The target is the repair protein RecO from Candidatus Yanofskybacteria.

Target sequence: MARTKAIIVKKQHTNENDQILTCYTEEFGKITAIAKSVLKRTSLQSMHLDIFNLVDFELIDSKNMPIIASTHTESAFPNLKKSMPAIEAAGYFAREIDQTMFENERDDKMWSFLVKVFTGLDQNASDRTRLNDFFSQNREELIRVSGY

Starting binder: MLTKSEYYKALGELVVQRIENSGFSYFDDDLTPEEKIKKAKEYLRDMTGSVSLEELKEIVEIFKEQLKNQ

The predicted pose of the binder on its target:
């Protein structure tokens, strides 16, 4: 069983009520992990799996993808989630993680950057000028952190 | 008092209206308005599944105010 902090960036629902999560993790970089419906008997686990949350995962190795054994929310970023422009900015970064990053490549600079981004989107969520400046600066910074 | 599902529909409608007002769309132009609302509702549900009905009601009012200031 392995532990890591993670930011949840995408959720896919299956026909069996399992949830497949795309995450950027501190220990393993980008991963895909499954929250199985049979393990969600505790309501607290299902509540910790919202997209954009910063969480602590306990993961069980399996042949297909890691299984989420337990979750604890470190930050839900509630101000981000009350701001349509902040949600849009968070969506941009989540889409870049989902579509462009290789899985299972730990990158401490990328982790620190992503934590900064979601924290800053939350902190600036109600100030449209600061939010726009923060977004623009960190969109450019993503290129640098990614190796350009 | 509305259900969670009804609040998520309202939130989805407000998000779609924001996208249409801005002239920029994260969704493909080929989607119907109803498909856009469905996608926005699902996205918001996946983002705020842990919040209460009272919090959802508050978020709806916040989004309405944000549309006025766009």
């Amino acid at each position: 069983m392995a532990r890591t902090k993670a930011i949840i960036v995408k959720k896919q629902h299956t026909n069996e009520n399992d949830q497949i999560l795309t995450c950027y993790t501190e220990e393993f970089g980008k991963i895909t992990a499954i929250a199985k419906s049979v393990l969600k008997r505790t309501s607290l686990q299902s509540m910790h799996l919202d997209i954009f949350n910063l969480v602590d995962f306990e993961l069980i190795d399996s042949k297909n993808m890691p299984i989420i054994a337990s979750t604890h929310t470190e930050s839900a970023f509630p101000n981000l989630k009350k701001s349509m422009p902040a949600i849009e900015a968070a969506g941009y970064f989540a889409r870049e993680i989902d579509q462009t990053m290789f899985e299972n490549e730990r990158d401490d600079k990328m982790w620190s950057f992503l934590v900064k981004v979601f924290t800053g989107l939350d902190q600036n969520a109600s100030d449209r000028t600061r939010l726009n400046d923060f977004f623009s600066q960190n969109r450019e910074e993503l290129i640098r952190v990614s190796g350009y | 008092m509305l259900t969670k599902s009804e609040y998520y529909k309202a939130l989805g409608e407000l998000v779609v209206q924001r996208i249409e007002n801005s002239g920029f769309s994260y969704f493909d132009d080929d989607l119907t308005p109803e498909e856009k609302i469905k996608k926005a509702k699902e996205y918001l549900r996946d983002m705020t599944g842990s919040v209460s009905l009272e919090e959802l009601k508050e978020i709806v009012e916040i989004f309405k105010e944000q549309l006025k200031n766009q």

All structures and binding effects described here are computed rather than measured, and they may be mistaken.

## Design 1: positions 26 and 47

The first design changes the binder's Tyr26 to Phe and Met47 to Ile, and predicted binding is far weaker. In the starting binder, Tyr26 reaches from a loop to the target's Glu88, while Met47, on helix 2, nestles among the target's Ile51, Phe52, Lys81 and Ile87. The substitutions remove a hydroxyl and shorten a hydrophobic side chain, but the variant cannot be placed reliably, so neither can be singled out.

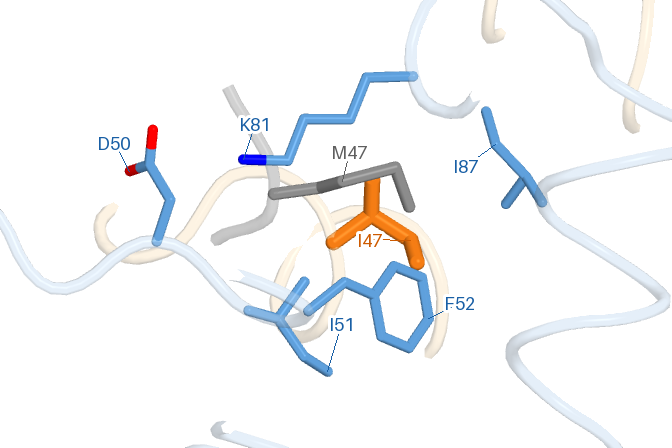
Met47 to Ile beside the target's Ile51, Phe52, Lys81 and Ile87, with the old side chain gray, the new one orange and target residues blue. Dashes in these pictures mark polar contacts in a single prediction; the discussion ignores those that don't recur across predictions.

## Design 2: positions 15, 26 and 49

Val15 to Phe, Tyr26 to Phe and Gly49 to Ser are together strongly disfavored by the calculation. Val15, on helix 1, touches the target's Met84, and the backbone of Gly49 hydrogen bonds to the target's Asp50. No dependable pose emerges. Glycine allows loop shapes that serine may not, and the loss of the Tyr26 hydroxyl, shared with design 1, is another suspect.

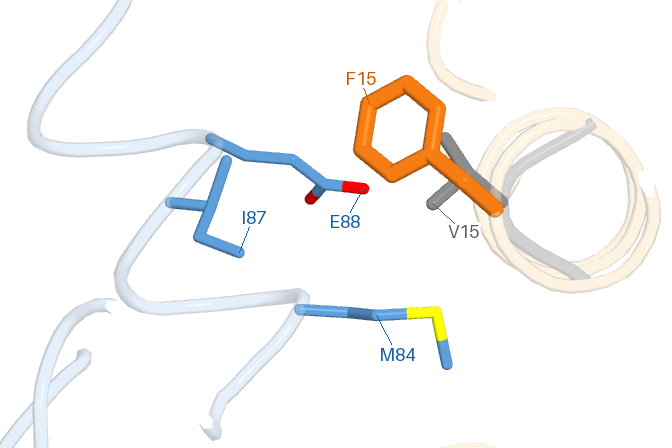
Val15 to Phe, overlaid on the earlier pose, near the target's Met84, Ile87 and Glu88.

## Design 3: positions 18, 26 and 58

With Arg18 to Trp, Tyr26 to Arg and Glu58 to Tyr, the binder ranks far worse than the start. Arg18, on helix 1, lies along the target's Met84 and Pro85 and forms a salt bridge with Glu88, though it also sits near the like-charged Arg128. Glu58, on helix 3, only grazes the target's Lys82. Tryptophan cannot keep the salt bridge, which may matter, but the new arrangement is too uncertain to tell.

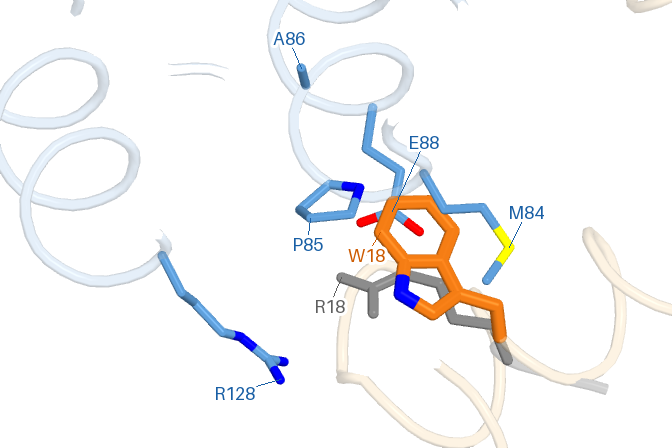
Arg18 to Trp, superposed on the earlier pose, with the target's Met84, Pro85, Glu88 and Arg128.

## Design 4: positions 43 and 47

Changing Tyr43 to His and Met47 to Glu gives what is expected to be a much weaker binder. Both original residues, a turn apart on helix 2, rest against the target's Ile51. The variant has no convincing placement. Burying a carboxylate beside the target's Ile51, Phe52 and Ile87 would probably be costly, even with Lys81 nearby.

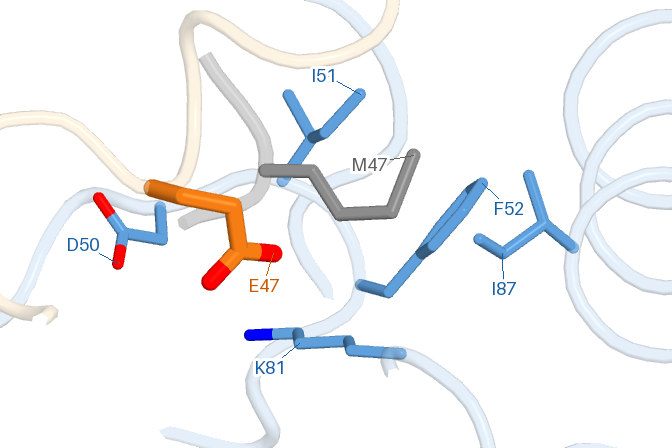
Met47 to Glu, set onto the earlier pose, among the target's Ile51, Phe52, Lys81 and Ile87.

## Design 5: positions 18 and 63

Next come Arg18 to Tyr and Phe63 to Trp, and the pair ranks far below the starting binder. Tyr18 still covers the target's Met84 and Pro85, with a hydrogen bond to Glu88 replacing the salt bridge. On helix 3, Trp63 keeps the target's Lys82 and Met84, trades Ser83 for Ile87, and hydrogen bonds to the Lys82 backbone.

Elsewhere, the binder's Phe24 and Tyr26 pick up Glu88 and Gly91 respectively, while its Val15 leaves Met84 and its Thr48 leaves Lys81. The larger indole may shift how the binder sits, but these contacts do not explain so large a drop.

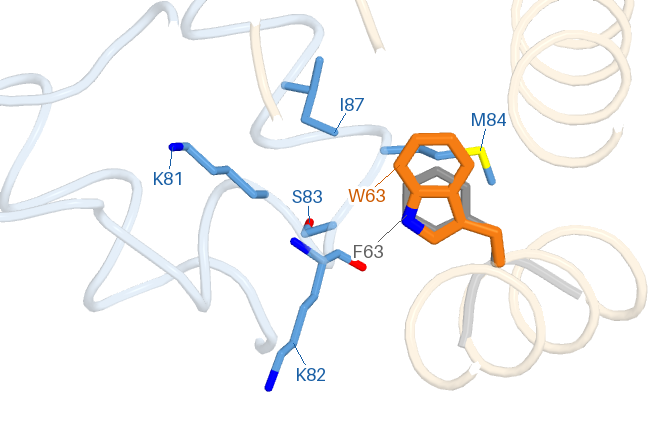
Phe63 to Trp next to the target's Lys82, Ser83, Met84 and Ile87.

## Design 6: positions 50 and 59

Predicted binding falls sharply with Ser50 to His and Ile59 to Glu. The binder's Ser50 hydrogen bonds to the target's Asp50 through both backbone and side chain, and Ile59, on helix 3, leans on the target's Lys82. The model finds no clear pose. Histidine may be too bulky to reproduce the serine's bonds, and glutamate, though opposite in charge to lysine, offers less nonpolar surface than isoleucine.

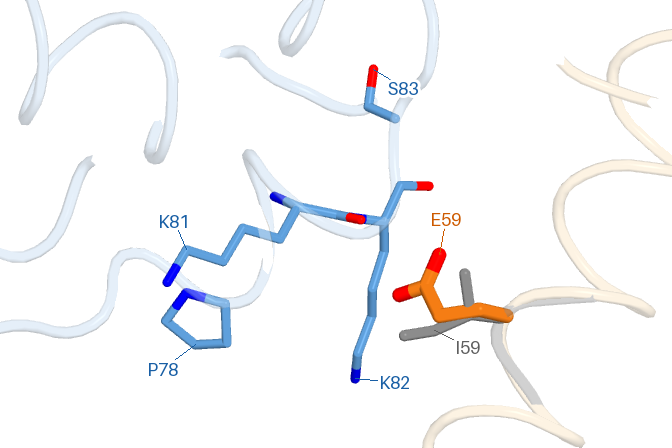
Ile59 to Glu, overlaid on the earlier pose, near the target's Pro78, Lys81, Lys82 and Ser83.

## Design 7: positions 43 and 47

The calculation heavily disfavors Tyr43 to Phe combined with Met47 to Gln, and leaves the binder's position unresolved. Phenylalanine retains the ring that meets the target's Ile51, whereas glutamine puts a polar amide where methionine meets Ile51, Phe52 and Ile87. Taken with design 4, this suggests that the patch dislikes polar groups, although position 43 changes both times too.

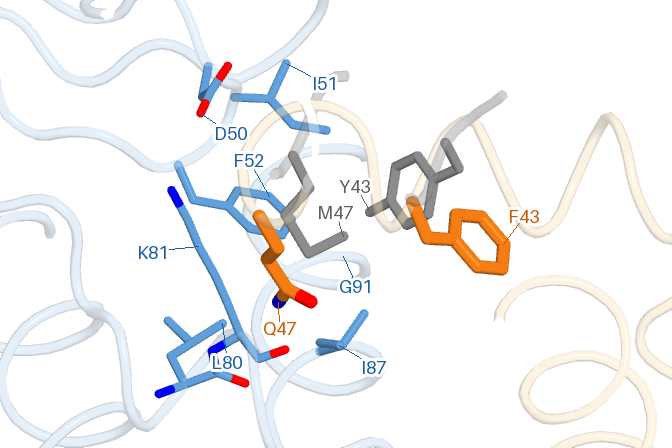
Tyr43 to Phe and Met47 to Gln, superposed on the earlier pose, around the target's Ile51, Phe52, Lys81 and Ile87.

## Design 8: positions 15, 24 and 47

With Val15 to Phe, Phe24 to Leu and Met47 to Ile, predicted binding is stronger, and this becomes the best design so far. Where valine reached only the target's Met84, Phe15 extends to Ile87 and Glu88. Leu24, in the loop, settles against Glu88, whereas Phe24 had no lasting contact. Ile47 gives up Ile87 but keeps Ile51, Phe52 and Lys81, including its backbone hydrogen bond to Lys81.

The binder's Ile19 also gains Glu88 and its Tyr26 gains Arg95, while Thr48 loses Lys81. Broader coverage of this target helix plausibly explains the gain, and all three substitutions are carried forward. Phe15 and Ile47 each appeared earlier alongside Tyr26 to Phe, so neither is harmful in every setting.

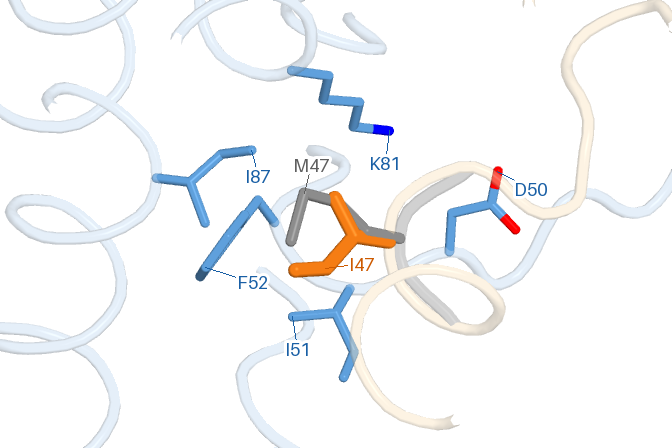
Met47 to Ile beside the target's Asp50, Ile51, Phe52, Lys81 and Ile87.

## Design 9: positions 47, 49 and 62

Ile47 to Leu, Gly49 to Asn and Ile62 to Asp rank far worse than design 8, with no trustworthy pose. Leucine preserves the hydrophobic character facing the target's Ile51 and Phe52 but branches differently, and Gly49 only brushes Asp50 in design 8. Ile62, on helix 3, lies against the target's Lys82, and aspartate, short and a poor helix former, may be unable to replace it.

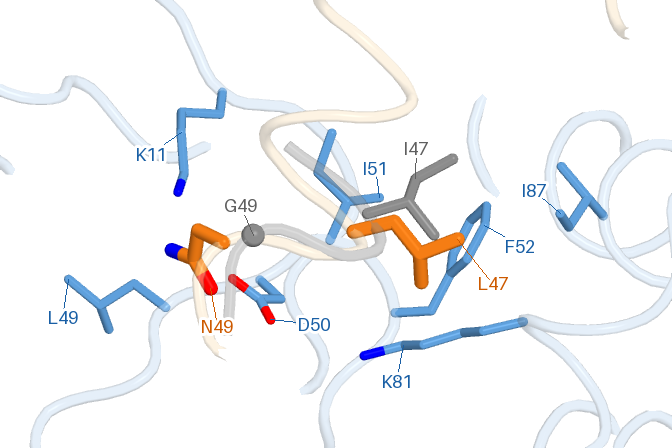
Ile47 to Leu and Gly49 to Asn, set onto the earlier pose, near the target's Asp50, Ile51, Phe52 and Lys81.

## Design 10: positions 47 and 66

A binder carrying Ile47 to Tyr and Gln66 to Leu is expected to be much weaker than design 8. Gln66, on helix 3, touches the target's Ser83 and hydrogen bonds to the backbone at Lys82 and Met84, bonds a leucine side chain cannot make. Tyrosine may also be too large for the space by Ile51 and Phe52. Without a settled pose, both explanations remain open.

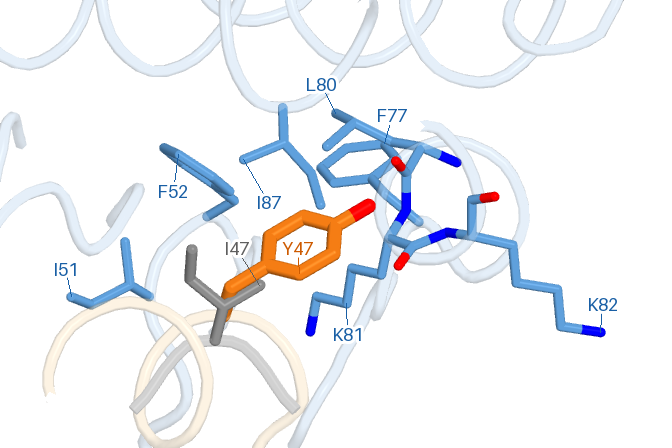
Ile47 to Tyr, overlaid on the earlier pose, among the target's Ile51, Phe52, Lys81 and Ile87.

## Design 11: positions 15 and 24

Phe15 to Lys together with Leu24 to Tyr is strongly disfavored, and the model cannot locate the binder with any certainty. Lysine replaces the ring covering the target's Met84 and Ile87 with a flexible, charged chain, probably a poor trade despite the nearby Glu88. Tyrosine also adds bulk where Leu24 meets Glu88.

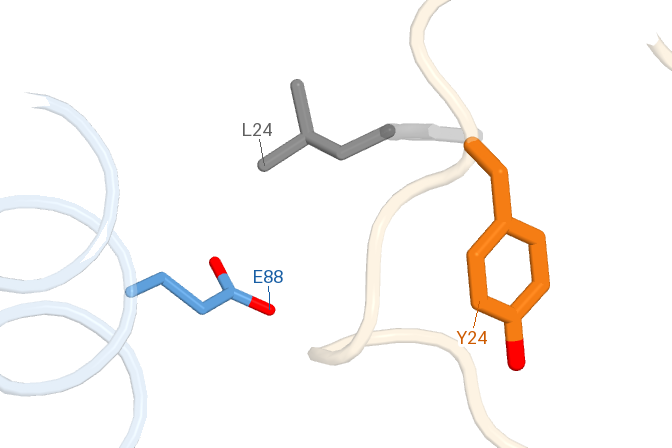
Leu24 to Tyr, superposed on the earlier pose, beside the target's Glu88.

## Design 12: positions 26, 63 and 67

After Tyr26 to Ser, Phe63 to Trp and Leu67 to Arg, the binder ranks worse than design 8. Ser26 hardly reaches the target's Arg95, which tyrosine lay against, and Arg67, like leucine, only skims Met84. Trp63 hydrogen bonds to the Lys82 backbone and touches Ser83, Met84 and Ile87.

The binder's Gln66 gains contact with Met84, but Phe15 loses it. Position 15 also lost Met84 in design 5, hinting that Trp63 crowds it off that residue.

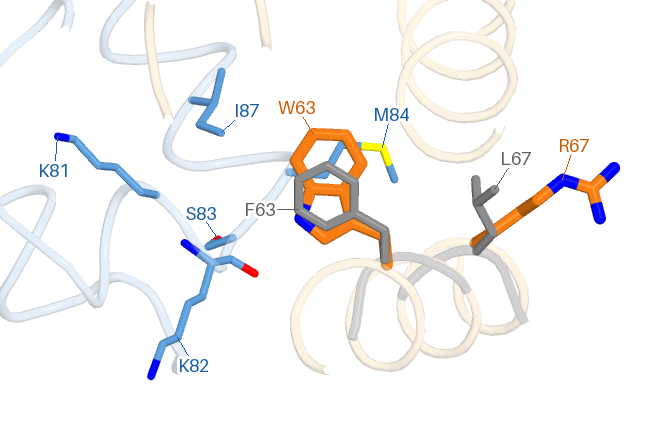
Phe63 to Trp and Leu67 to Arg near the target's Lys82, Ser83, Met84 and Ile87.

## Design 13: positions 18, 43 and 58

Predicted binding is far weaker for Arg18 to Leu, Tyr43 to Arg and Glu58 to Gln. In design 8, Arg18 forms a salt bridge with the target's Glu88, and Glu58 forms one with Lys82. Neither replacement can keep that pairing, and Arg43 brings a charge toward the target's nonpolar Ile51. Any of these could contribute, since no reliable complex is found.

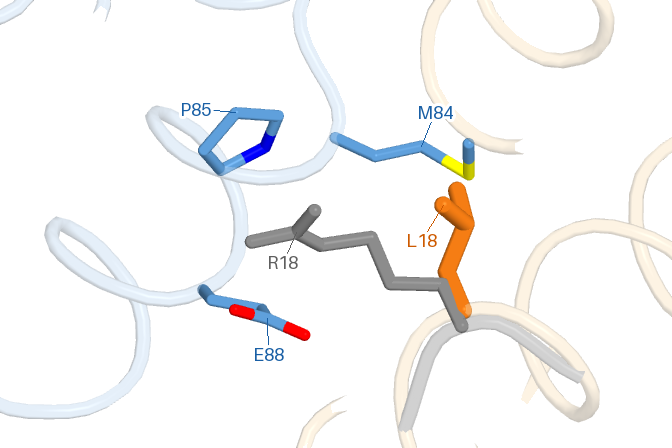
Arg18 to Leu, set onto the earlier pose, with the target's Met84, Pro85 and Glu88.

## Design 14: positions 43 and 46

Tyr43 to Met with Asp46 to Lys yields an expected weaker binder than design 8. Met43 loses the target's Ile51 and makes only glancing contact with Ile87. Also on helix 2, Lys46 keeps the backbone-to-backbone hydrogen bond with Ile51 and adds a bond to the Lys11 backbone, but drops the aspartate's hydrogen bond to His13. Those losses, and a positive charge beside the target's Lys11, probably outweigh the new bond.

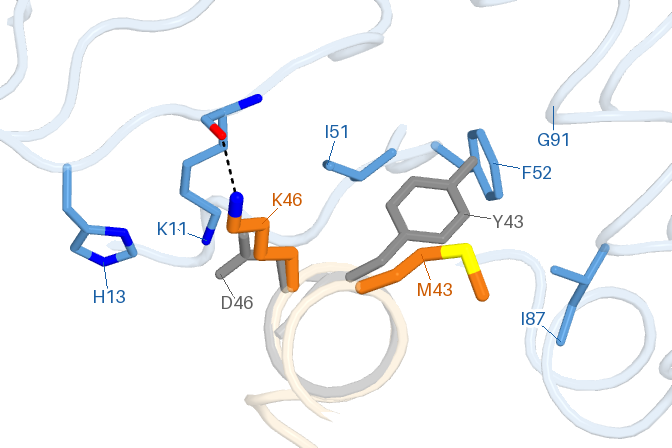
Asp46 to Lys and Tyr43 to Met by the target's Lys11, His13, Ile51 and Ile87.

## Design 15: positions 15 and 18

Phe15 to Tyr and Arg18 to Tyr are favored by the calculation over design 8, making this the best design so far, and both are kept. Tyr15 stays on the target's Met84 and Ile87 but no longer touches Glu88. Tyr18 keeps Met84, Pro85 and Glu88, exchanging the salt bridge for a hydrogen bond.

A ring may cover Met84 and Pro85 better than arginine while still satisfying Glu88, though the two substitutions share the credit. The result also points to Trp63, or the different background, as the problem in design 5.

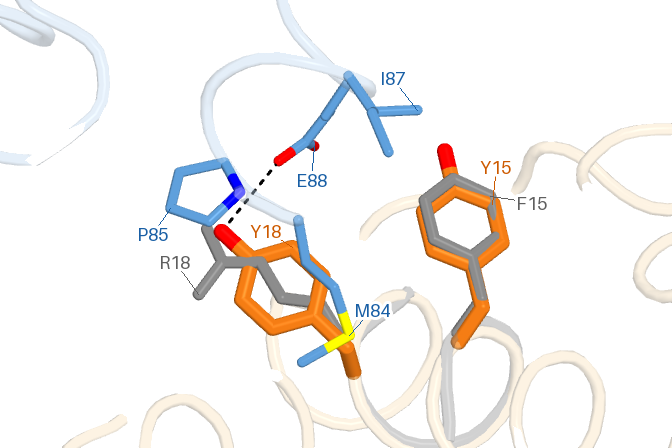
Arg18 to Tyr and Phe15 to Tyr against the target's Met84, Pro85, Ile87 and Glu88.

## Design 16: positions 18, 26 and 62

Replacing Tyr18, Tyr26 and Ile62 each with Val ranks far worse than design 15 and leaves the pose in doubt. In design 15, Tyr18 hydrogen bonds to the target's Glu88, Tyr26 spans Glu88 and Arg95 and hydrogen bonds to the latter, and Ile62 meets Lys82. Valine is smaller in every case and has no polar group, so it likely sacrifices both reach and hydrogen bonding.

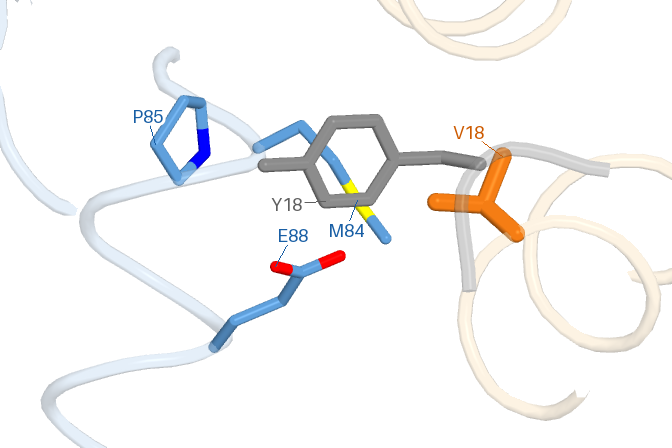
Tyr18 to Val near the target's Met84, Pro85 and Glu88.

## What the target wants

Design 15 is the best overall. It differs from the start by Val15 to Tyr, Arg18 to Tyr, Phe24 to Leu and Met47 to Ile, and its predicted binding is far stronger, with a confidently modelled interface.

Final binder: MLTKSEYYKALGELYVQYIENSGLSYFDDDLTPEEKIKKAKEYLRDITGSVSLEELKEIVEIFKEQLKNQ

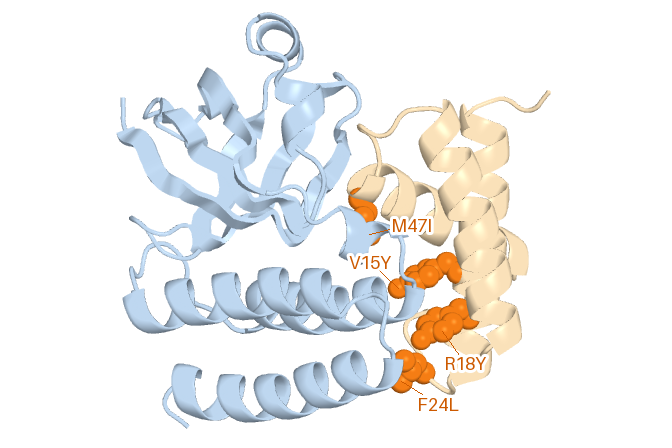
The whole final complex, with the target pale blue, the binder pale orange and side chains that differ from the start as orange spheres.

The predictions favor broad coverage of the target's Met84, Pro85, Ile87 and Glu88, with aromatic rings at binder positions 15 and 18 and aliphatic side chains at 19 and 24. Tyrosine suits 18 and 26, where it hydrogen bonds to the target's Glu88 and Arg95 respectively.

Around the target's His13, Asp50, Ile51 and Phe52, they favor keeping the binder's Asp46, Gly49 and Ser50 for hydrogen bonding, with a medium-sized hydrophobic residue such as isoleucine at 47. On helix 3, Ile59, Ile62 and Phe63 supply nonpolar surface along the target's Lys82 to Met84, and Gln66 bonds to that backbone.

The calculation disfavors designs with polar or bulky residues at 47, lysine at 15 or 46, acids at 59 or 62, tryptophan at 63, or any tested replacement of Tyr26 or Tyr43. Every substitution was tested alongside others, so these position-by-position preferences remain inferences.